# Designing a minibinder against a cyanobacterial SRPBCC protein

The target was an SRPBCC domain-containing protein from Cyanophyceae.

Target sequence: MPTLYTEIEIRAARSQVWQILIAKERWKYWNTFLYDCDSSLPFVEGRDVALSLLRNPGEEEVQFRPIVTLVQPNYCLKWLSTIPGLQNEHVLELQDIGVNQTRFSYRQNFSGTLARFLLPFIRRDERRGIQRMAWELKQYAEKINR

Starting binder, the first template: MREFFEEALDIIETAPNAKKAAQDIFNLYLEMSLLYRKGTLDEMSPEETEKLREEVIKKFRERIRRDRRR

This is the structural model for those sequences.
């Protein structure tokens, strides 16, 4: 299964990083990759959320409504966009690696035959987007701790 | 679903290059996944789905070959 992946170590407690991640209505203050489109839709397993993504600054945002497939407080958040034959899953994870030290990882999983042909052309920009978000999360979380 | 494949074929034909075509098709997929979940996209037989998917892949391969020629 093709995947895109990034991770980053953040000097903040895991619970603090988690609260920043799930407060999608506040993403506009730090996150230039993902934006919240409807604050009345919280991250709840089995329900969709309204999001937009901006793969490259200066491009148009893409609005989408993935379904939330997992919410493990302080550990893992997953959501899924699917059409028959093409699925894109986002997996955001936190790991406690020491006193006020958290590893954030962000994985996108792709499945379906059409994804195999598209991914070589889009993977670089998609990976840059998740890397940009990971960096911004680190900067924001560490700034708050000062 | 038919609308997705038909629009994807149009994107392959009209986009400035293969990378832009792939990006636009992926964005189309993300936007249409909600409509699919709500049941507002036309249903297709498995045979029609396979035929249109093969056509999209065929056209995309042809576009890649054209773009590699200099």

Every structure here was predicted, and every verdict on binding was computed from the modelled interface rather than measured.

1. The first design combined I25L, Y36F and R37L in binder helix 2, and it underperformed badly in silico. In the template, Ile25 lay against target Leu118, Tyr36 covered target Ile83 and Pro84, and Arg37 formed a salt bridge with target Asp48 and a hydrogen bond to the backbone of target Arg65. Leucine could supply neither polar link, making R37L a plausible culprit, but the complex could not be modelled reliably.

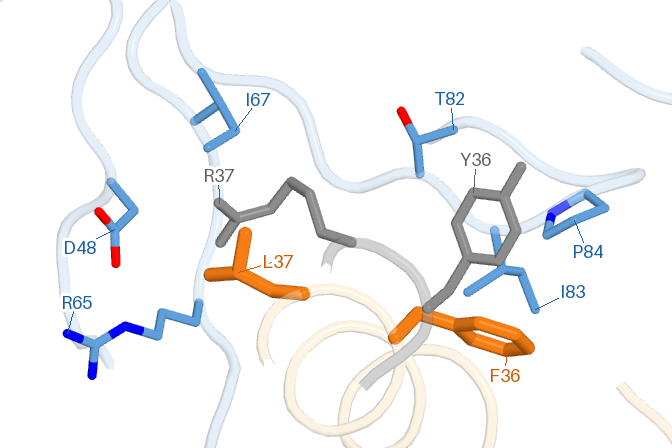
R37L and Y36F near target Asp48, Arg65, Ile83 and Pro84, with old side chains in gray, new ones in orange and target residues in blue. Only one of the repeated predictions is pictured each time, with dashes for its possible hydrogen bonds; the text counts only contacts that most of the models share.

2. F26V, in helix 2, left computed binding about level, and the template stayed. The phenylalanine ring had reached target Asn88, Phe110 and Ile122. Valine kept Ile122 and picked up target Leu118, so a smaller hydrophobic group apparently found enough alternative packing to compensate.

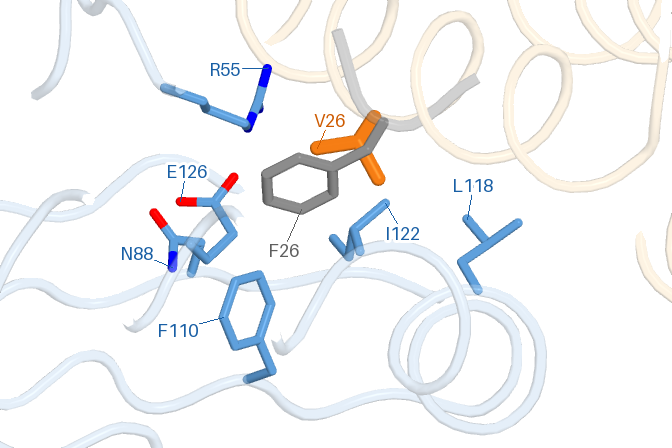
F26V among target Asn88, Phe110, Leu118 and Ile122.

3. With A18G, binding was predicted to be weaker. Binder Ala18, early in helix 2, had rested on target Phe121, and the glycine version yielded no trustworthy pose. Glycine removes a methyl group and tends to loosen a helix, and either effect could have mattered.

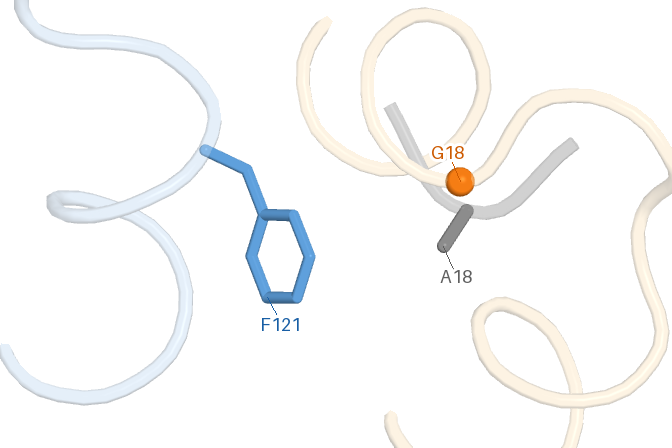
A18G beside target Phe121.

4. Computed binding went down with K19I and Q23K, both in helix 2. Isoleucine packed on target Phe121 but gave up Lys19's salt bridge to target Asp125. Lys23 kept the glutamine's contact with target Ile122 and paired with target Glu59 and Asp125. The binder also shifted, bringing more of helix 1 onto the target while Ala22 left target Leu118, which may have outweighed the new salt bridges.

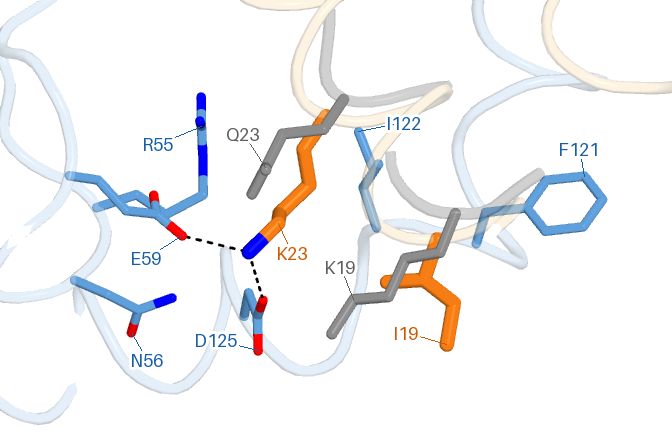
Q23K and K19I near target Glu59, Phe121, Ile122 and Asp125.

5. F4A in helix 1, with Y29L and M32F in helix 2, underperformed in silico. Alanine lost Phe4's hold on target Leu114. Tyr29 had hydrogen-bonded to the backbone of target Ser81 and Asn88, whereas leucine offered only nonpolar packing, on target Ile83, Leu86 and Leu114. Phe32 merely grazed target Ile83, where methionine had made no stable contact. Binder Ile57 and Phe60 also left target Phe117, so the cost probably had several sources.

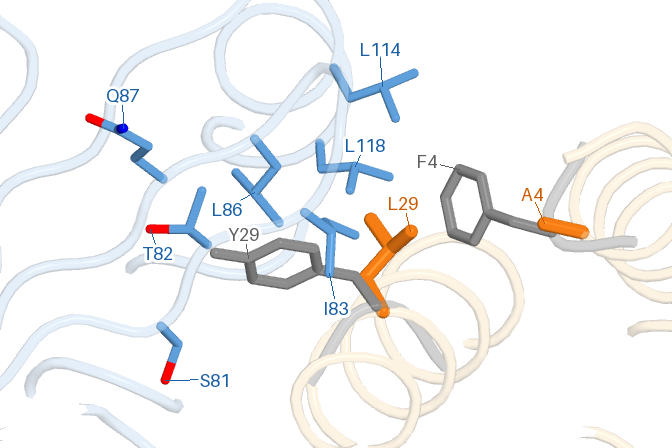
Y29L and F4A near target Ser81, Ile83, Leu86 and Leu114.

6. The design with K19P in helix 2, plus F60A and R61K in helix 3, was predicted to bind more weakly. Proline forfeited the salt bridge to target Asp125. Binder Phe60 had covered target Phe117, Leu118 and Phe121, and Arg61 had leaned on Phe117, but neither replacement kept a steady contact. The pose moved and helix 1 met Phe117 instead, apparently an inadequate substitute.

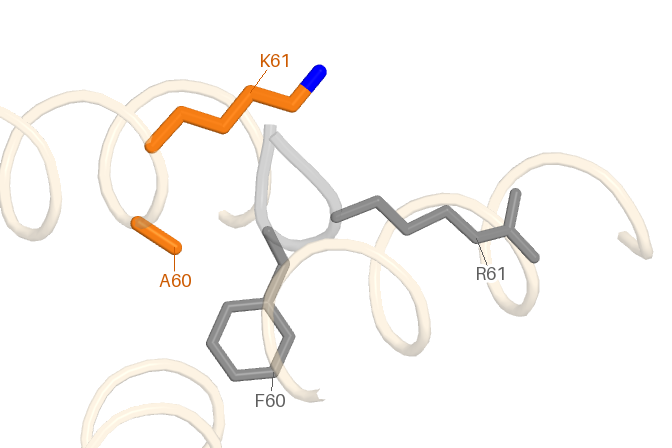
F60A and R61K, with the old binder laid onto the new pose and no target residue near enough to draw.

7. Q23L and Y29H, both in helix 2, sent computed binding sharply down. Gln23 had touched target Ile122, and Tyr29 had lain along the target strand around Ser81 and Thr82, also reaching Leu86 and Asn88. With no dependable model of the new complex, the drop could not be assigned to either replacement.

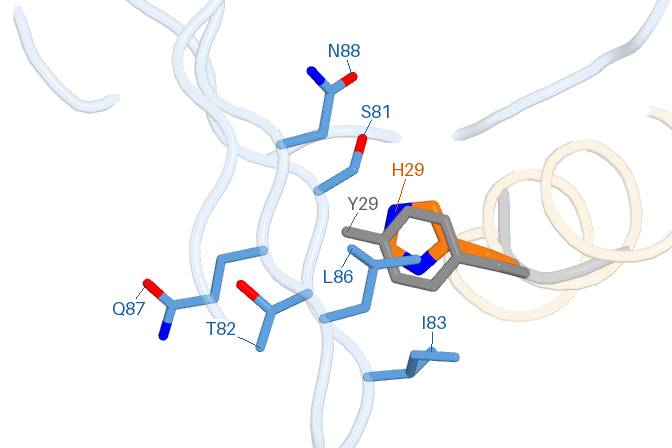
Y29H near target Ser81, Thr82, Ile83, Leu86 and Asn88.

8. On its own, K19W in helix 2 was predicted to be very harmful. It exchanged the lysine that paired with target Asp125 for a bulky, uncharged ring, and the binder's placement became uncertain. Like the isoleucine and proline designs, it suggested that a positive charge suited this spot, although tryptophan's size may have added to the penalty.

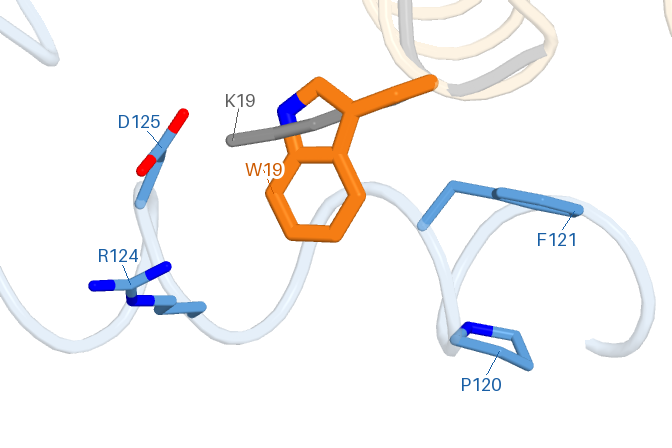
K19W near target Pro120, Phe121, Arg124 and Asp125.

9. N27D, in the middle of helix 2, outperformed the template in silico. Asparagine had hydrogen-bonded to target Arg55 and packed on target Val62. Aspartate, almost identical in shape, kept the packing and turned the hydrogen bond into a salt bridge. Since nothing else was replaced, charge complementarity was the likely explanation. This design became the template.

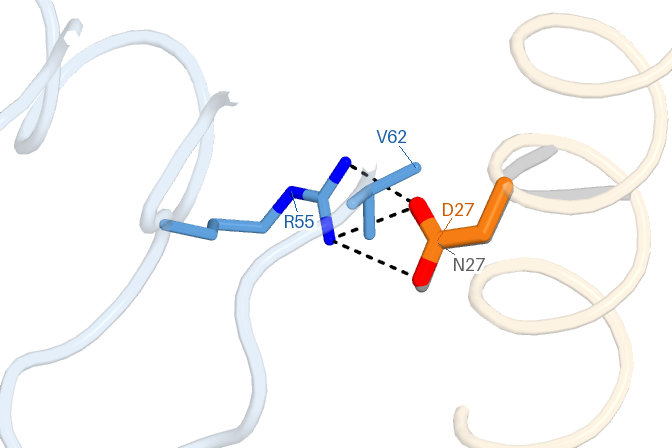
N27D beside target Arg55 and Val62.

10. A18G returned alongside I57Y and F60Q in helix 3, and the design was predicted to bind far more weakly. Glycine only brushed target Phe121, on which alanine had packed. Binder Ile57 and Phe60 had both met target Phe117, with Phe60 also reaching Phe121, but tyrosine and glutamine held neither. Binder Arg61 and Ile64 came away too, suggesting that helix 3 needed well-fitted nonpolar side chains to stay on these aromatic rings.

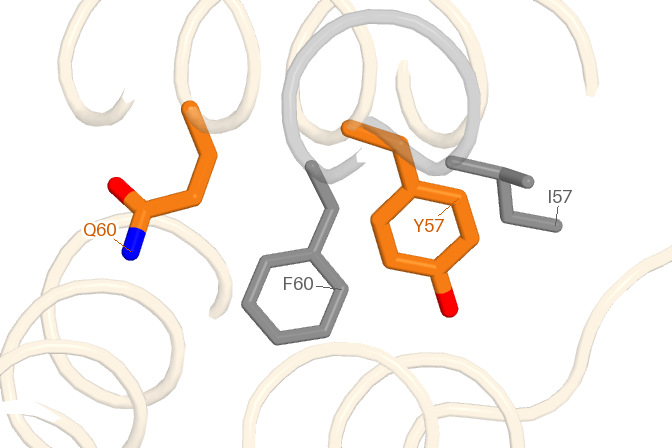
F60Q and I57Y, with the old binder superposed on the new pose and no target residue within drawing range.

11. Computed binding fell steeply with Q23L and E31D in helix 2. In the current template, Gln23 packed on target Arg55 and Ile122 and hydrogen-bonded to target Asp125, while Glu31 touched target Val62. No credible pose emerged. Leucine at 23 had now appeared in two large declines, hinting that it suited these charged neighbours poorly, though it was never tested alone.

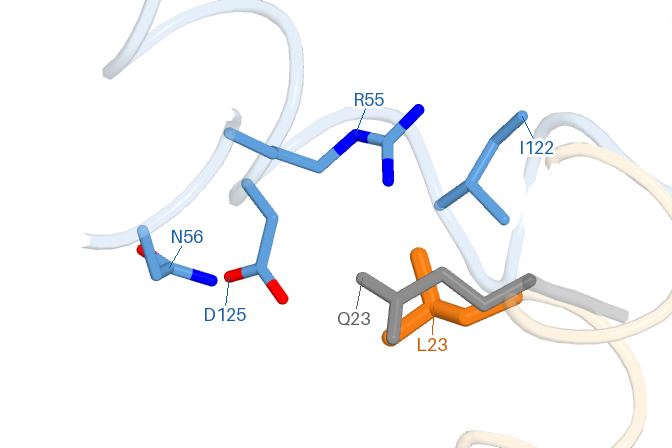
Q23L near target Arg55, Asn56, Ile122 and Asp125.

12. D27S and E31D in helix 2, with R61E in helix 3, underperformed by a wide margin in silico. Serine reduced the salt bridge with target Arg55 to a hydrogen bond. The shorter Asp31 lost target Val62 and scarcely reached target Gln63, while Glu61 still packed on target Phe117 as arginine had. Losing the charge at 27 and the reach at 31 may both have contributed.

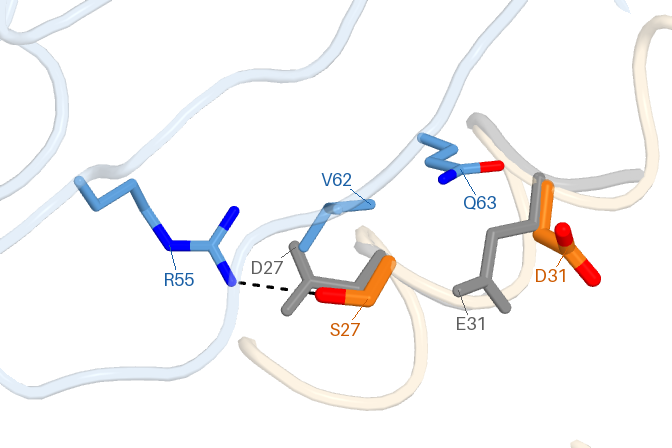
D27S and E31D near target Arg55, Val62 and Gln63.

13. The single replacement M1L, at the binder's N-terminus, was predicted to be harmful. Methionine had packed on Pro84 in a target loop, which the branched leucine hardly touched. Binder Ile57 and Phe60 also lost target Phe117. The local change did not readily explain that more distant loss.

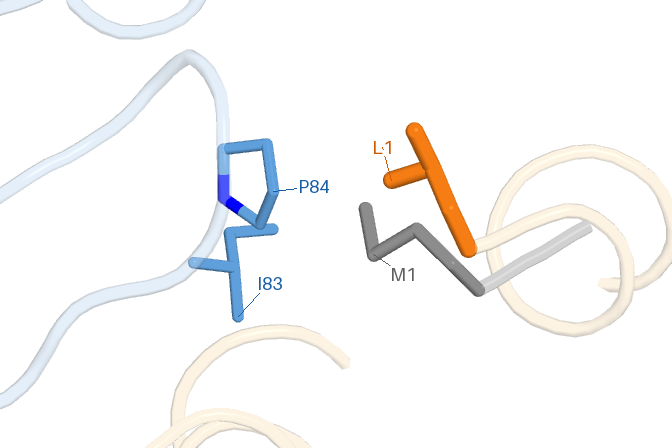
M1L beside target Ile83 and Pro84.

14. Y36R, late in helix 2, lowered computed binding. Tyrosine had spanned target Ile83 and Pro84, but arginine retained only Ile83, and neighbouring binder Arg37 lost its hydrogen bond to the backbone of target Arg65. A flat ring probably covered this nonpolar patch better than a flexible, charged chain.

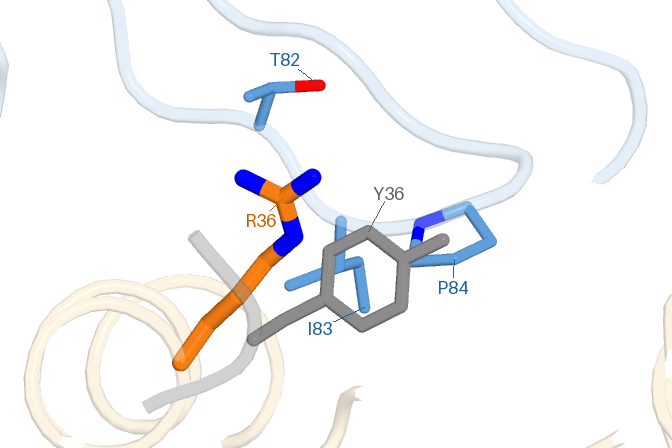
Y36R near target Thr82, Ile83 and Pro84.

15. Q23M, F26Y and D27S, all in helix 2, gave a design predicted to bind more weakly. Methionine kept the glutamine's neighbours but lost its hydrogen bond to target Asp125. Tyr26 held target Phe110 and Ile122 while trading Asn88 for Glu126, and serine again gave up the salt bridge to target Arg55. Helix 3 also lost packing on target Phe117. The weakened polar pairing was a reasonable, though unisolated, cause.

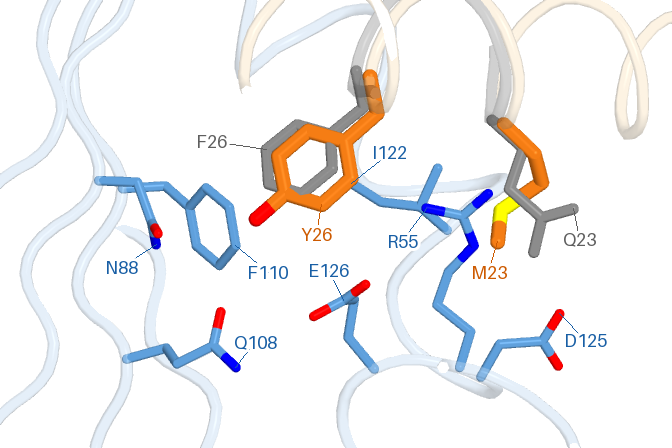
F26Y and Q23M among target Arg55, Phe110, Ile122, Asp125 and Glu126.

16. F26W and S33P in helix 2, together with I57L in helix 3, underperformed in silico. Tryptophan added target Leu118 to the phenylalanine's partners, and Leu57 added target Thr113 and Leu114 to Phe117. Proline, however, lost Ser33's contact with target Ser81 and just skimmed target Arg65. It may have distorted the helix, since binder Arg37, one turn along, let go of target Ile67 and the Arg65 backbone.

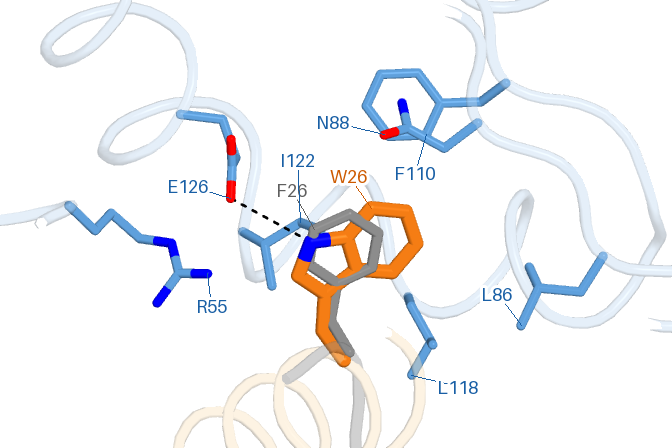
F26W among target Asn88, Phe110, Leu118 and Ile122.

17. Computed binding went up with L34S in helix 2 and I64V in helix 3. Each smaller side chain kept its predecessor's partner, target Arg65 for Ser34 and target Phe121 for Val64. Binder Ile57 gained target Thr113, while binder Lys38 came near the like-charged target Arg65. These contacts did not clearly account for the gain. Both replacements entered the template.

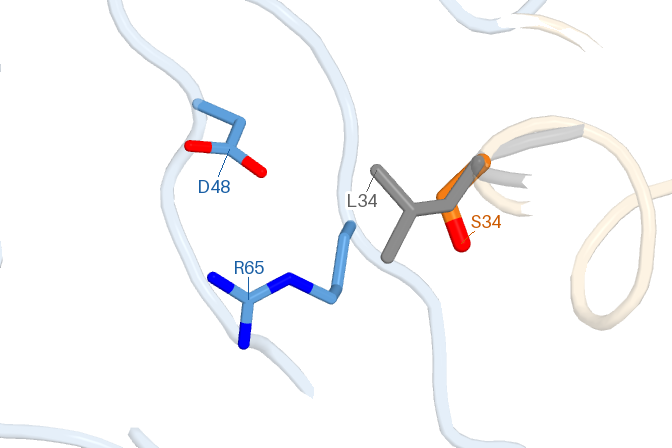
L34S beside target Asp48 and Arg65.

18. With Y29H, E31Q and S34F in helix 2, the design was predicted to bind much more tightly, and it became the template. Histidine lost the tyrosine's backbone hydrogen bonds but still packed on target Ser81, Ile83 and Leu86, and binder Ser33 gained a hydrogen bond to the backbone of target Thr82. Gln31 kept target Val62 while shedding a negative charge. Phe34 extended the serine's contact with target Arg65 to Asp48, and binder Lys38 no longer sat close to that arginine. The added packing and reduced repulsion may have helped, but no replacement could take sole credit. Y29H had also been part of design 7, so its effect might depend on its companions.

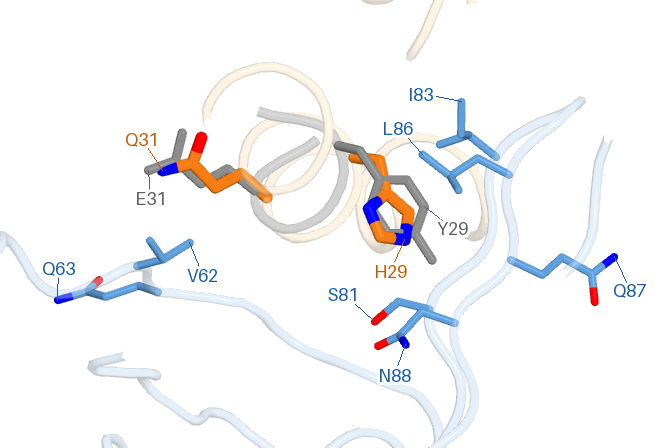
Y29H and E31Q near target Val62, Ser81, Ile83 and Leu86.

19. T14K in helix 1 and R61L in helix 3 were predicted to be harmless but brought no clear gain, so the template stood. Neither threonine nor lysine at 14 made lasting contact with the target. Leu61 packed on target Phe117 just as arginine had, suggesting that this contact relied on the side chain's hydrocarbon portion more than its charge.

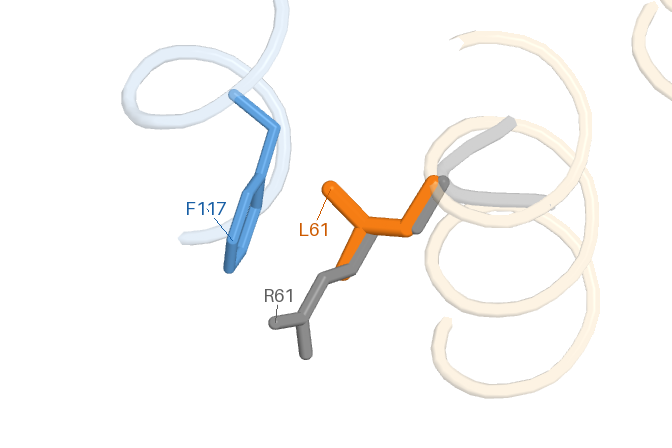
R61L beside target Phe117.

The best overall was design 18, predicted to bind far more tightly than the starting binder, with a confidently modelled interface. Relative to the start, it carried N27D, Y29H, E31Q, L34F and I64V.

Final binder: MREFFEEALDIIETAPNAKKAAQDIFDLHLQMSFLYRKGTLDEMSPEETEKLREEVIKKFRERVRRDRRR

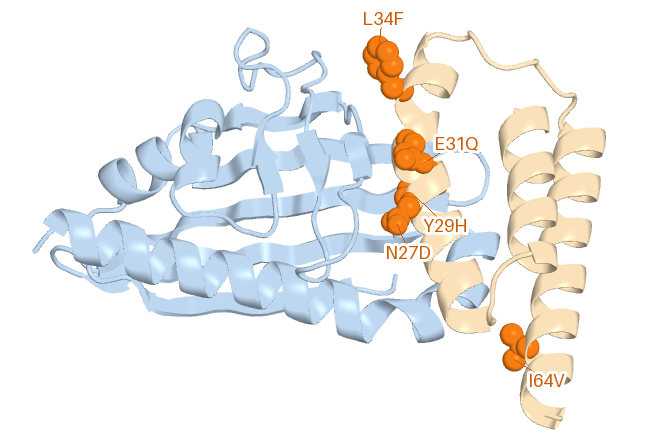
The whole final complex, with the target in pale blue, the binder in pale orange and side chains that differ from the start as orange spheres.

For this target, the predictions favored a binder whose helix 2 combined nonpolar packing with matched charges. Aspartate at 27, facing target Arg55, was the only gain isolated to one replacement. The models also supported lysine at 19 for target Asp125 and, less directly, arginine at 37 for target Asp48 and glutamine at 23. Position 26 accepted either phenylalanine or valine against target Ile122. His29, Gln31 and Phe34 were favored as a set, with Ser33 bonding to the target backbone.

Around that helix, the predictions favored keeping the target's hydrophobic patches covered: binder Met1 and Tyr36 on Ile83 and Pro84, and binder Ile57, Phe60 and Val64 on the helix bearing Phe117 and Phe121. Position 61 tolerated arginine or leucine. Single replacements argued against leucine at 1, glycine at 18, tryptophan at 19 and arginine at 36. Combined replacements cautioned, less firmly, against leucine at 23, serine at 27, aspartate at 31, proline within helix 2, and a small or polar side chain at 60.